# Side-chain replacements in an antibody Fv against a Planococcaceae DNA-binding protein

The target was a DNA-binding protein from Planococcaceae, or possibly one domain of it, with this sequence: MHEIIYLRTNYEPWWMFEGWEEKVVNRHQFNSTENAQQKLESLKNDFDRRFSNQQQKDFAFTCYWNAEEVEYCEDCEEDLQIFHGLIWLVNGKPHTNF

The starting binder was an antibody Fv: VH: QVQLVQSGAEVKKPGSSVKVSCKASGGFSDGYRFHWVRQAPGQGLEYLGYIMPGKDDTNYNEKFKGRVTITADKSTSTAYMELSSLRSEDTAVYYCARGHPSLFGHRFSYWGQGTMVTVSS VL: DVVMTQSPLSLPVTLGQPASISCRSSQSLELYDNVNGLYWFQQRPGQSPRRLIYKGSKLASGVPDRFSGSGSGTDFTLKISRVEAEDVGVYYCMQGLQLPVTFGQGTKLEIK

Predicted complex (target, then binder):
């Protein structure tokens, strides 16, 4: 079971802190690597046009952001950067294999 | 508002160890880093390291070369810093500070009240 | 380690007058899009440090707007537009970009 996850958080997607599932915007499920990869590339092409900053980690994670998109954090008493994360999961775990 | 409450002052002999606690009234294991910083009398601020309790991730300033150990207890929302092989030069106020987890974001939003550790013969 | 250098180290100021503190880093602190990993803290006598400025120029919640931060890359400035009696204390810049976290030496602000 392959999944391509889009989440919107005030931390980078690779942290996957407890409760991260509540920040998911879209979840796409596939039986094949090929279909999951096609979806991921489609989303990356879209996000490359929408966001001026990006970073990838461990193959499974891509993080996109614009510096001006911030959200006030009451618990921090400051504005935090908003990240748009794409995660590739295989059987619920980050896809870190080639 | 988050508060960081530290354990009380300690007087120690050279060669012993001290363990300072830092209890958070707000977010603890949901991604925050807890940093430790010290200040010798009349001196500036010196960084010791951090723990990220949500991931049990730690980092230590190489200056202390294995004398510092930073731990956390999620059930009590408490971070700990232990400094071993104490010397008189380790006499300082020890602070904890909390920061958001982003590598490129904010590091020190709140500070504890400080814990005076005095090392004397 | 990133070296943080403050000047002046001692800053006597007349009440109601402006104050300016410089901080220079040995490496660029720019993260992205003019966001800098540079912070300013105030330590009043007998107290723990208090955050004034984050991201090089953003005023922290509850900090009076007579404080401002500016600069980017390696050169940063903290300004107080009109010094008040409660501003007495030591001011530190800090970089949070690289580990270990490092601080400037501190600038002691006093009323003359």
């Amino acid at each position: 079971m392959h999944e391509i996850i889009y989440l919107r958080t005030n931390y980078e997607p690779w942290w996957m802190f407890e409760g991260w599932e509540e920040k998911v915007v879209n979840r796409h499920q596939f039986n094949s690597t090929e279909n999951a990869q096609q979806k991921l590339e489609s989303l990356k092409n879209d996000f490359d046009r929408r966001f001026s900053n990006q970073q990838q980690k461990d193959f499974a994670f891509t993080c996109y952001w614009n510096a001006e998109e911030v959200e006030y954090c009451e618990d921090c008493e400051e504005d935090l950067q908003i990240f748009h994360g794409l995660i590739w999961l295989v059987n619920g775990k980050p896809h870190t294999n080639f | 508002q988050v508060q960081l409450v530290q354990s009380g002052a300690e007087v120690k002999k050279p060669g012993s160890s001290v363990k300072v606690s830092c209890k958070a009234s707000g977010g603890f294991s949901d991604g925050y880093r807890f940093h430790w910083v010290r200040q010798a009398p009349g001196q500036g601020l010196e960084y010791l390291g951090y723990i990220m309790p949500g991931k049990d991730d730690t980092n230590y300033n190489e200056k202390f070369k294995g004398r510092v150990t930073i731990t956390a207890d999620k059930s009590t929302s408490t971070a700990y810093m232990e400094l071993s092989s104490l010397r008189s030069e380790d006499t300082a106020v020890y602070y904890c500070a909390r920061g958001h987890p982003s590598l490129f974001g904010h590091r020190f939003s709140y500070w504890g009240q400080g814990t005076m550790v005095t090392v004397s013969s | 380690d990133v070296v943080m250098t403050q000047s002046p180290l001692s800053l006597p100021v007349t009440l109601g007058q402006p104050a300016s503190i410089s901080c220079r880093s040995s490496q660029s602190l720019e993260l992205y899009d003019n966001v800098n990993g540079l912070y300013w803290f105030q330590q009043r006598p007998g107290q723990s440090p208090r955050r004034l400025i984050y991201k090089g120029s953003k005023l922290a919640s509850g900090v009076p707007d007579r404080f401002s931060g500016s600069g980017s890359g390696t050169d940063f400035t903290l300004k107080i537009s009109r010094v008040e009696a409660e501003d007495v204390g030591v001011y530190y810049c800090m970089q949070g970009l690289q580990l270990p976290v490092t601080f400037g030496q501190g600038t002691k602000l006093e009323i003359k």

The site comprised a loop and short helix bearing W15 and F17, an acidic stretch from E74 to D79, and a strand surface including Q55, W65, Q81 and F83. Binder residues are marked HC (heavy chain) or LC (light chain), and unmarked residues belong to the target. Numbering is sequential along each chain and follows no antibody scheme. All structures and effects on binding were computed from a model's assessment of the interface, not measured. Each mutant was made from, and compared with, the best design so far, called the template.

## The second and third heavy-chain loops

HC M52L replaced a CDR-H2 methionine that lay against W15 and F17. Predicted binding was stronger, and the mutant became the template. Leucine kept the same partners, so its branched, less flexible side chain may simply have suited this aromatic patch better.

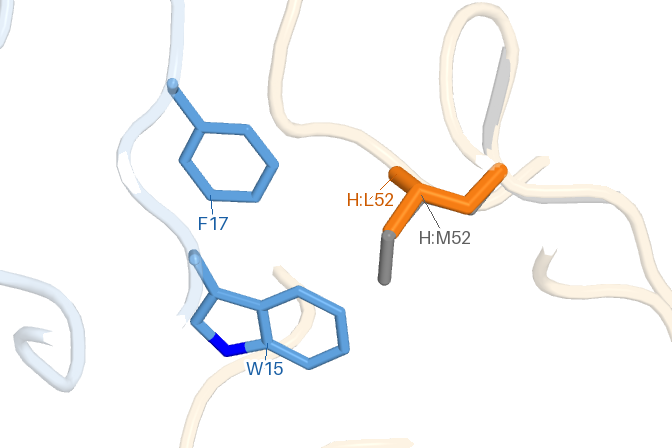
HC M52L beside W15 and F17, with the old side chain gray, the new one orange and target residues blue. Throughout, dashed lines are the polar contacts of just the one model drawn; the text follows the consensus of the predictions, so the two can differ.

HC P101V/L103D altered CDR-H3, where the proline touched F17 and the leucine rested on E12, W65 and F83 while hydrogen-bonding to E12 through its backbone. Predicted affinity increased, and both replacements were carried forward. Valine reached W15 as well as F17, aspartate kept only the backbone bond, and HC V2 and HC G27 gained contact with D75. Fuller coverage of the aromatic patch is a plausible cause, although neither replacement was tested alone.

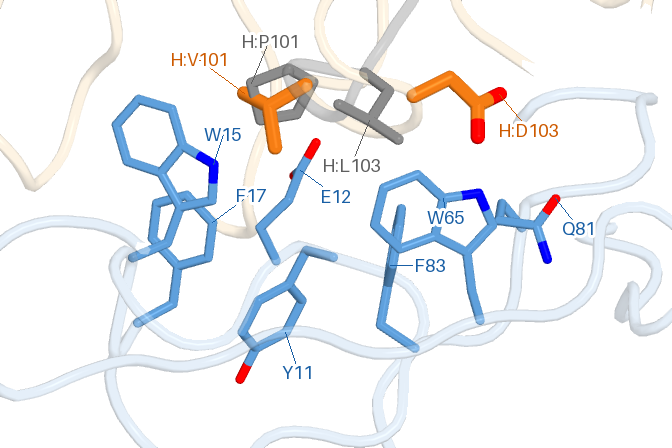
HC P101V/L103D with E12, W15, F17, W65 and F83.

In HC D57E/H100Y, the aspartate had only grazed W15, whereas the histidine had lain against N10, C76 and L80. Predicted binding was essentially unchanged, so the template stood. Glutamate remained peripheral, and tyrosine kept the histidine's partners while adding a hydrogen bond to N10. That bond may merely have replaced one to water.

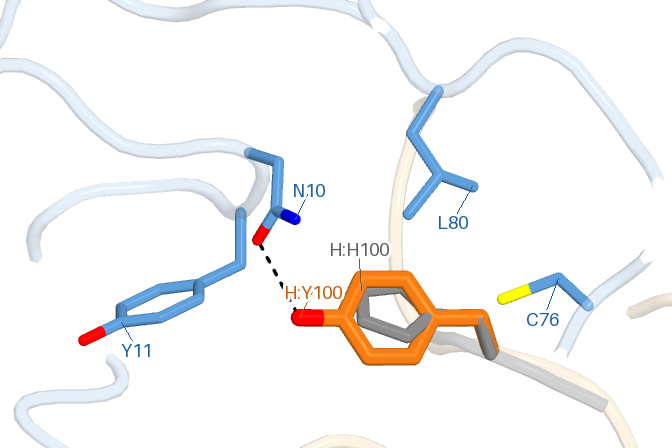
HC H100Y among N10, Y11, C76 and L80.

## The first loop of each chain and its neighbours

HC G27Y was paired with LC Y32V. The glycine backbone had bonded to D75, and the tyrosine had covered W65, A67 and Q81, hydrogen-bonding to the last. The pair was predicted to weaken binding and was discarded. HC Y27 scarcely reached D75, LC V32 had no lasting contact, and the HC R98 salt bridge to D75 and HC S109 bond to E78 disappeared. Valine was probably too short for the strand surface, but either replacement could have contributed.

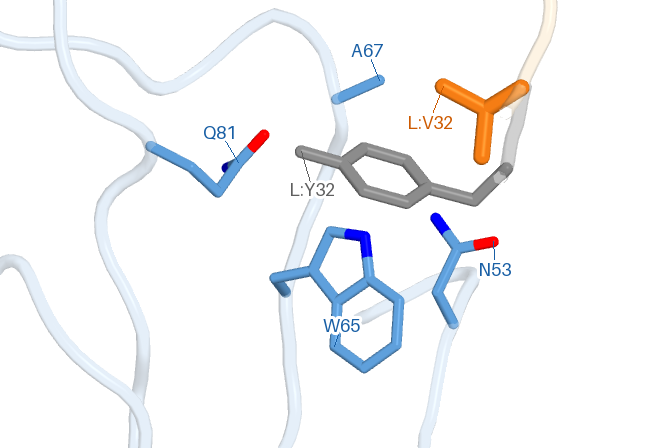
LC Y32V facing N53, W65, A67 and Q81.

HC Y32F/D103L removed the hydroxyl from a tyrosine that bonded to D75 and touched C76, and restored leucine where the aspartate backbone bonded to E12. Predicted affinity decreased. Phenylalanine lay on D75 and C76 without a hydrogen bond, while leucine regained W65 and F83. HC G27, HC R98 and HC S109 also lost polar contacts with the acidic stretch, and this broad loosening may have outweighed the recovered packing.

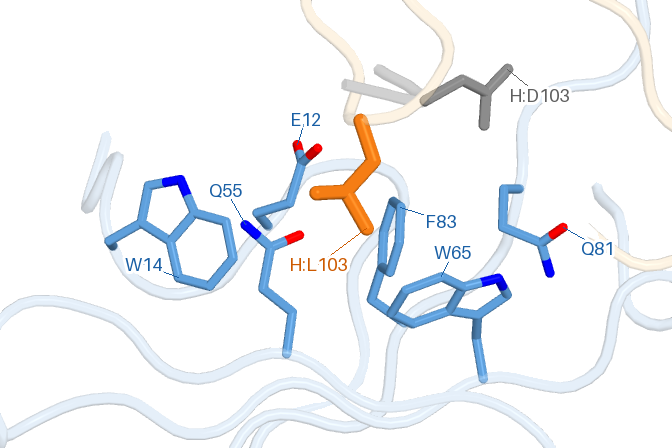
HC D103L near E12, W65 and F83.

HC G31T/D103S changed the same aspartate and a CDR-H1 glycine at the edge of F17. This left predicted affinity about level, and the template was retained. Threonine met Y11 and F17, and serine preserved the backbone bond to E12. HC G27 and HC Y32 lost their hydrogen bonds to D75, and HC R98 its salt bridge, suggesting that these were either dispensable or offset by the new packing.

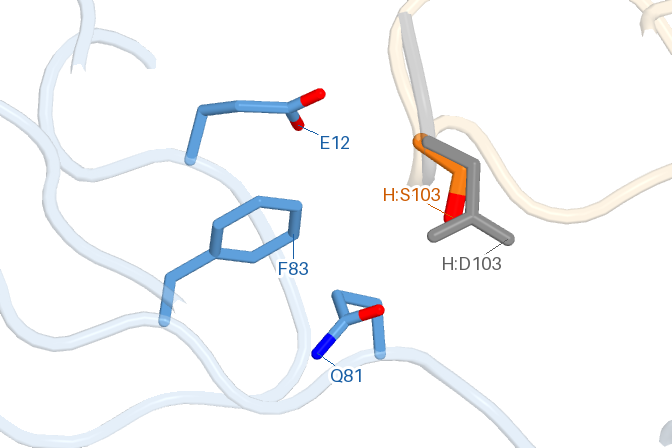
HC D103S with E12, Q81 and F83.

## Around the aromatic patch and the strand surface

HC G54S added a side chain at a CDR-H2 position with no persistent target contact. Predicted binding hardly moved, and the replacement was not kept. Serine reached F17, but so small and polar a group probably buried little of the ring.

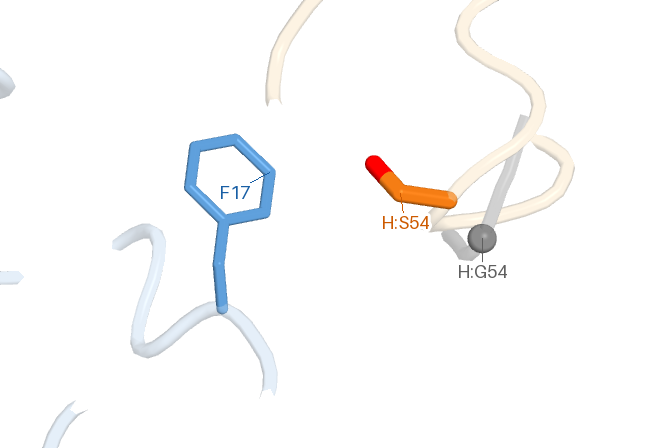
HC G54S next to F17.

HC F104Y/LC Y32W enlarged two aromatic residues. The CDR-H3 phenylalanine had nestled among E12, W14, Q55, W65 and F83, with a backbone bond to E12, and the tyrosine had spanned W65, A67 and Q81. Predicted binding was weaker. HC Y104 only brushed E12 and F83. LC W32 kept the packing but not the bond to Q81, and LC D33 lost its bond to N53. One or both larger side chains may have fitted poorly.

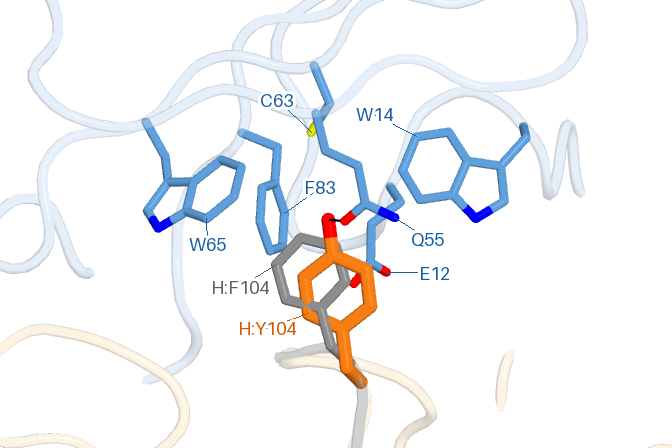
HC F104Y among E12, W14, Q55, W65 and F83.

HC G31P replaced the glycine that skimmed F17. With no appreciable change in predicted affinity, the template remained. Proline and the adjacent HC D30 both settled against F17, while bonds from HC Q1 to E77 and LC K55 to D79 were lost. Gains and losses may have cancelled.

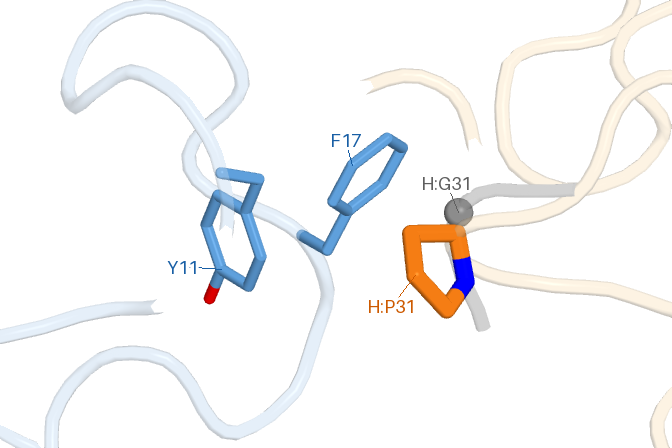
HC G31P beside Y11 and F17.

LC A60V enlarged a CDR-L2 alanine that had no regular partner on the target. Binding was predicted to be similar, and the mutant was set aside. Valine made only glancing contact with E77, whose charged side chain presumably offered little to a hydrophobic group.

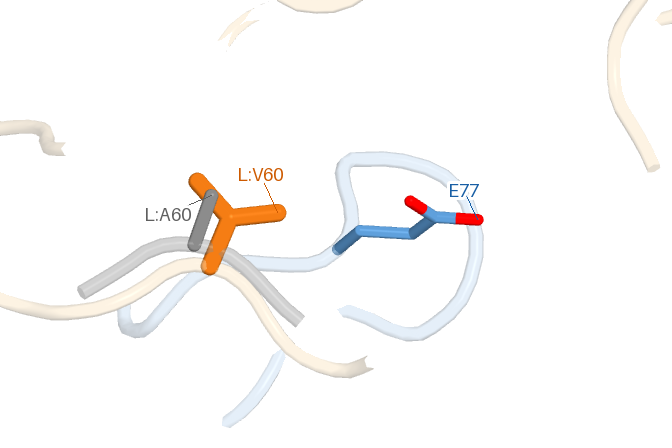
LC A60V near E77.

HC F104N put a small amide in place of the ring that sat among E12, W14, Q55, W65 and F83. Predicted affinity held steady, and the template kept phenylalanine. Asparagine retained the backbone bond to E12 and formed side-chain hydrogen bonds to E12 and Q55. In this partly polar pocket, they apparently compensated for the lost aromatic packing.

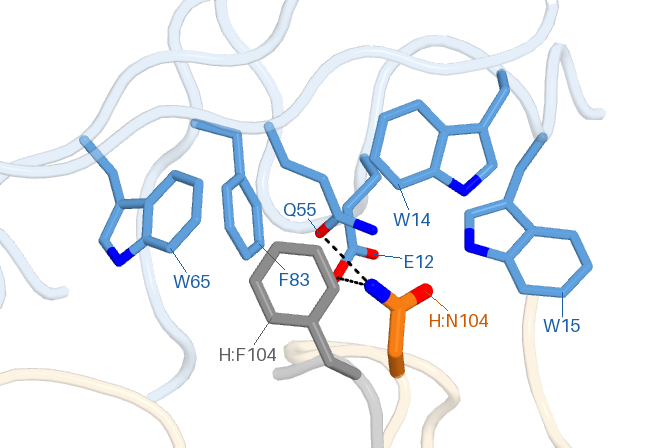
HC F104N with E12, W14, Q55, W65 and F83.

HC L52D/D103E placed a charge where leucine met W15 and F17, and lengthened the aspartate whose backbone bonded to E12. Predicted binding was far weaker. HC D52 made no stable contact, although HC E103 kept the backbone bond, touched W14 and W15, and formed a salt bridge with K57. Loss of hydrophobic cover on the aromatic patch was the likelier cause, but the pairing left this unproven.

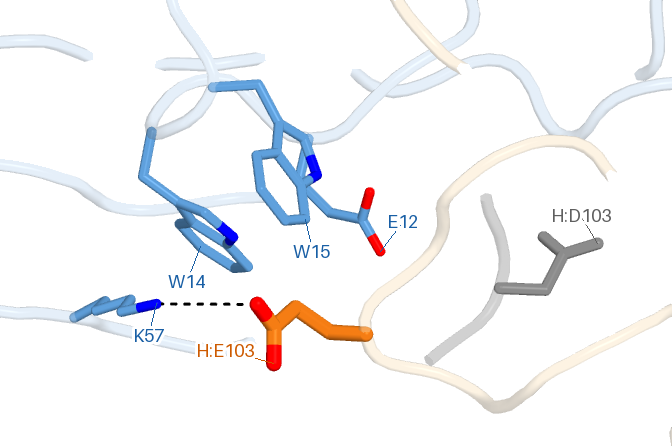
HC D103E with E12, W14, W15 and K57, the old binder superimposed on the new pose.

## CDR-H3 and the light chain along the acidic stretch

HC F104V/Y110H replaced the pocket phenylalanine and a tyrosine that lay on C76 and E77, bonding to E77 and the D75 backbone. The mutant showed a decrease in predicted affinity. Valine lost steady contact with the target, histidine kept all but the D75 bond, and the HC S109 bond to E78 disappeared. Valine supplied neither the reach of phenylalanine nor the hydrogen bonds of asparagine, which may explain part of the decline.

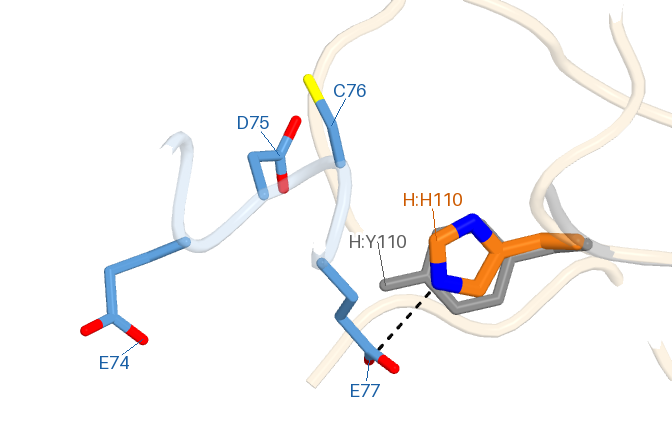
HC Y110H alongside E74, D75, C76 and E77.

HC R107Y/LC Y32N exchanged an arginine salt-bridged to E78 and the tyrosine covering W65, A67 and Q81. Together they were predicted to weaken binding greatly. HC Y107 hardly met E78, LC N32 had no lasting partner, and HC V2 and HC G27 lost their contacts with D75. Removing charge pairing and aromatic packing at once probably loosened separate parts of the interface, in unknown proportions.

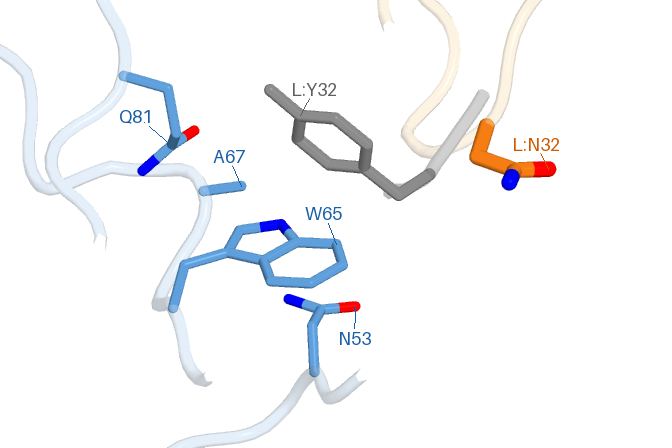
LC Y32N facing N53, W65, A67 and Q81.

In HC S102V/LC Y54N, the serine had bonded to the N10 backbone, while the framework tyrosine had rested on E78 and bonded to the D79 backbone. Predicted binding was weaker than the template's. Valine found L80, Q81 and F83, but asparagine only grazed E78. The added packing apparently failed to make up for the lost hydrogen bonds and tyrosine contact.

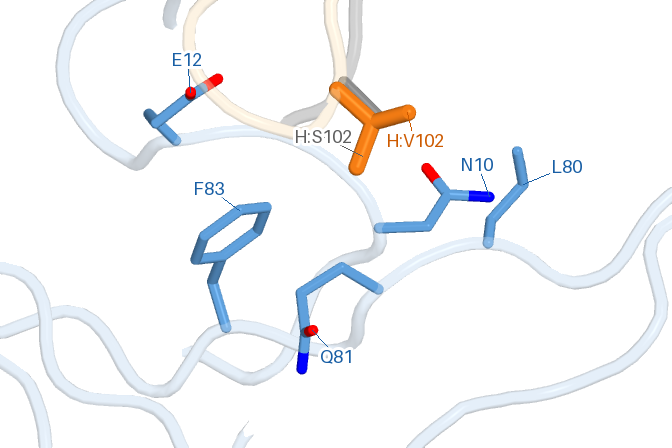
HC S102V among N10, E12, L80, Q81 and F83.

## The interface as a whole

The best design carried HC M52L/P101V/L103D. Its interface was modelled with confidence, and its predicted binding was far stronger than that of the starting Fv.

Its sequence was: VH: QVQLVQSGAEVKKPGSSVKVSCKASGGFSDGYRFHWVRQAPGQGLEYLGYILPGKDDTNYNEKFKGRVTITADKSTSTAYMELSSLRSEDTAVYYCARGHVSDFGHRFSYWGQGTMVTVSS VL: DVVMTQSPLSLPVTLGQPASISCRSSQSLELYDNVNGLYWFQQRPGQSPRRLIYKGSKLASGVPDRFSGSGSGTDFTLKISRVEAEDVGVYYCMQGLQLPVTFGQGTKLEIK

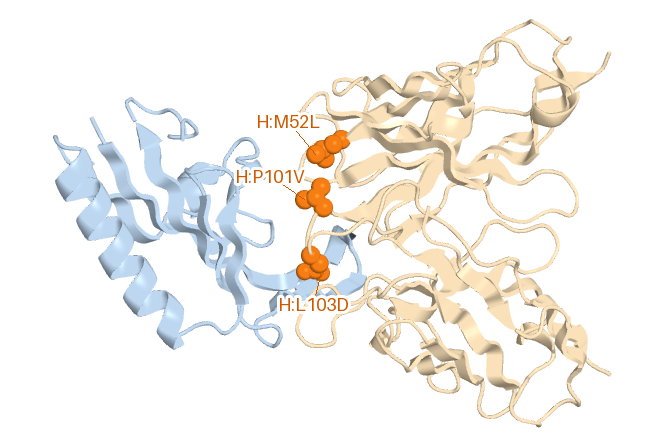
The final complex, with the target pale blue, the binder pale orange and side chains that differ from the start as orange spheres.

At W15 and F17, the predictions favored branched hydrophobic side chains: leucine at HC 52, the only gain isolated in a single mutant, and probably valine at HC 101. Extra contact with F17 from HC 31 or HC 54 brought no net benefit. Along the acidic stretch they favored retaining positive charges (HC R98, HC R107, LC R51) and hydroxyl groups (HC Y32, HC S109, HC Y110, LC Y54), although this rested on modelled contacts and paired replacements.

On the strand surface, tyrosine was preferred at LC 32, since every mutant that replaced it, always alongside another change, had weaker predicted binding. HC 104 accepted either phenylalanine or a hydrogen-bonding asparagine. HC 103 bonded to E12 through its backbone whatever the side chain, and small polar residues there were compatible with the best predictions. The changes to avoid, as far as paired mutants could show, were a negative charge at HC 52, tyrosine or valine at HC 104, and removal of the arginine or tyrosines tested opposite the acidic stretch.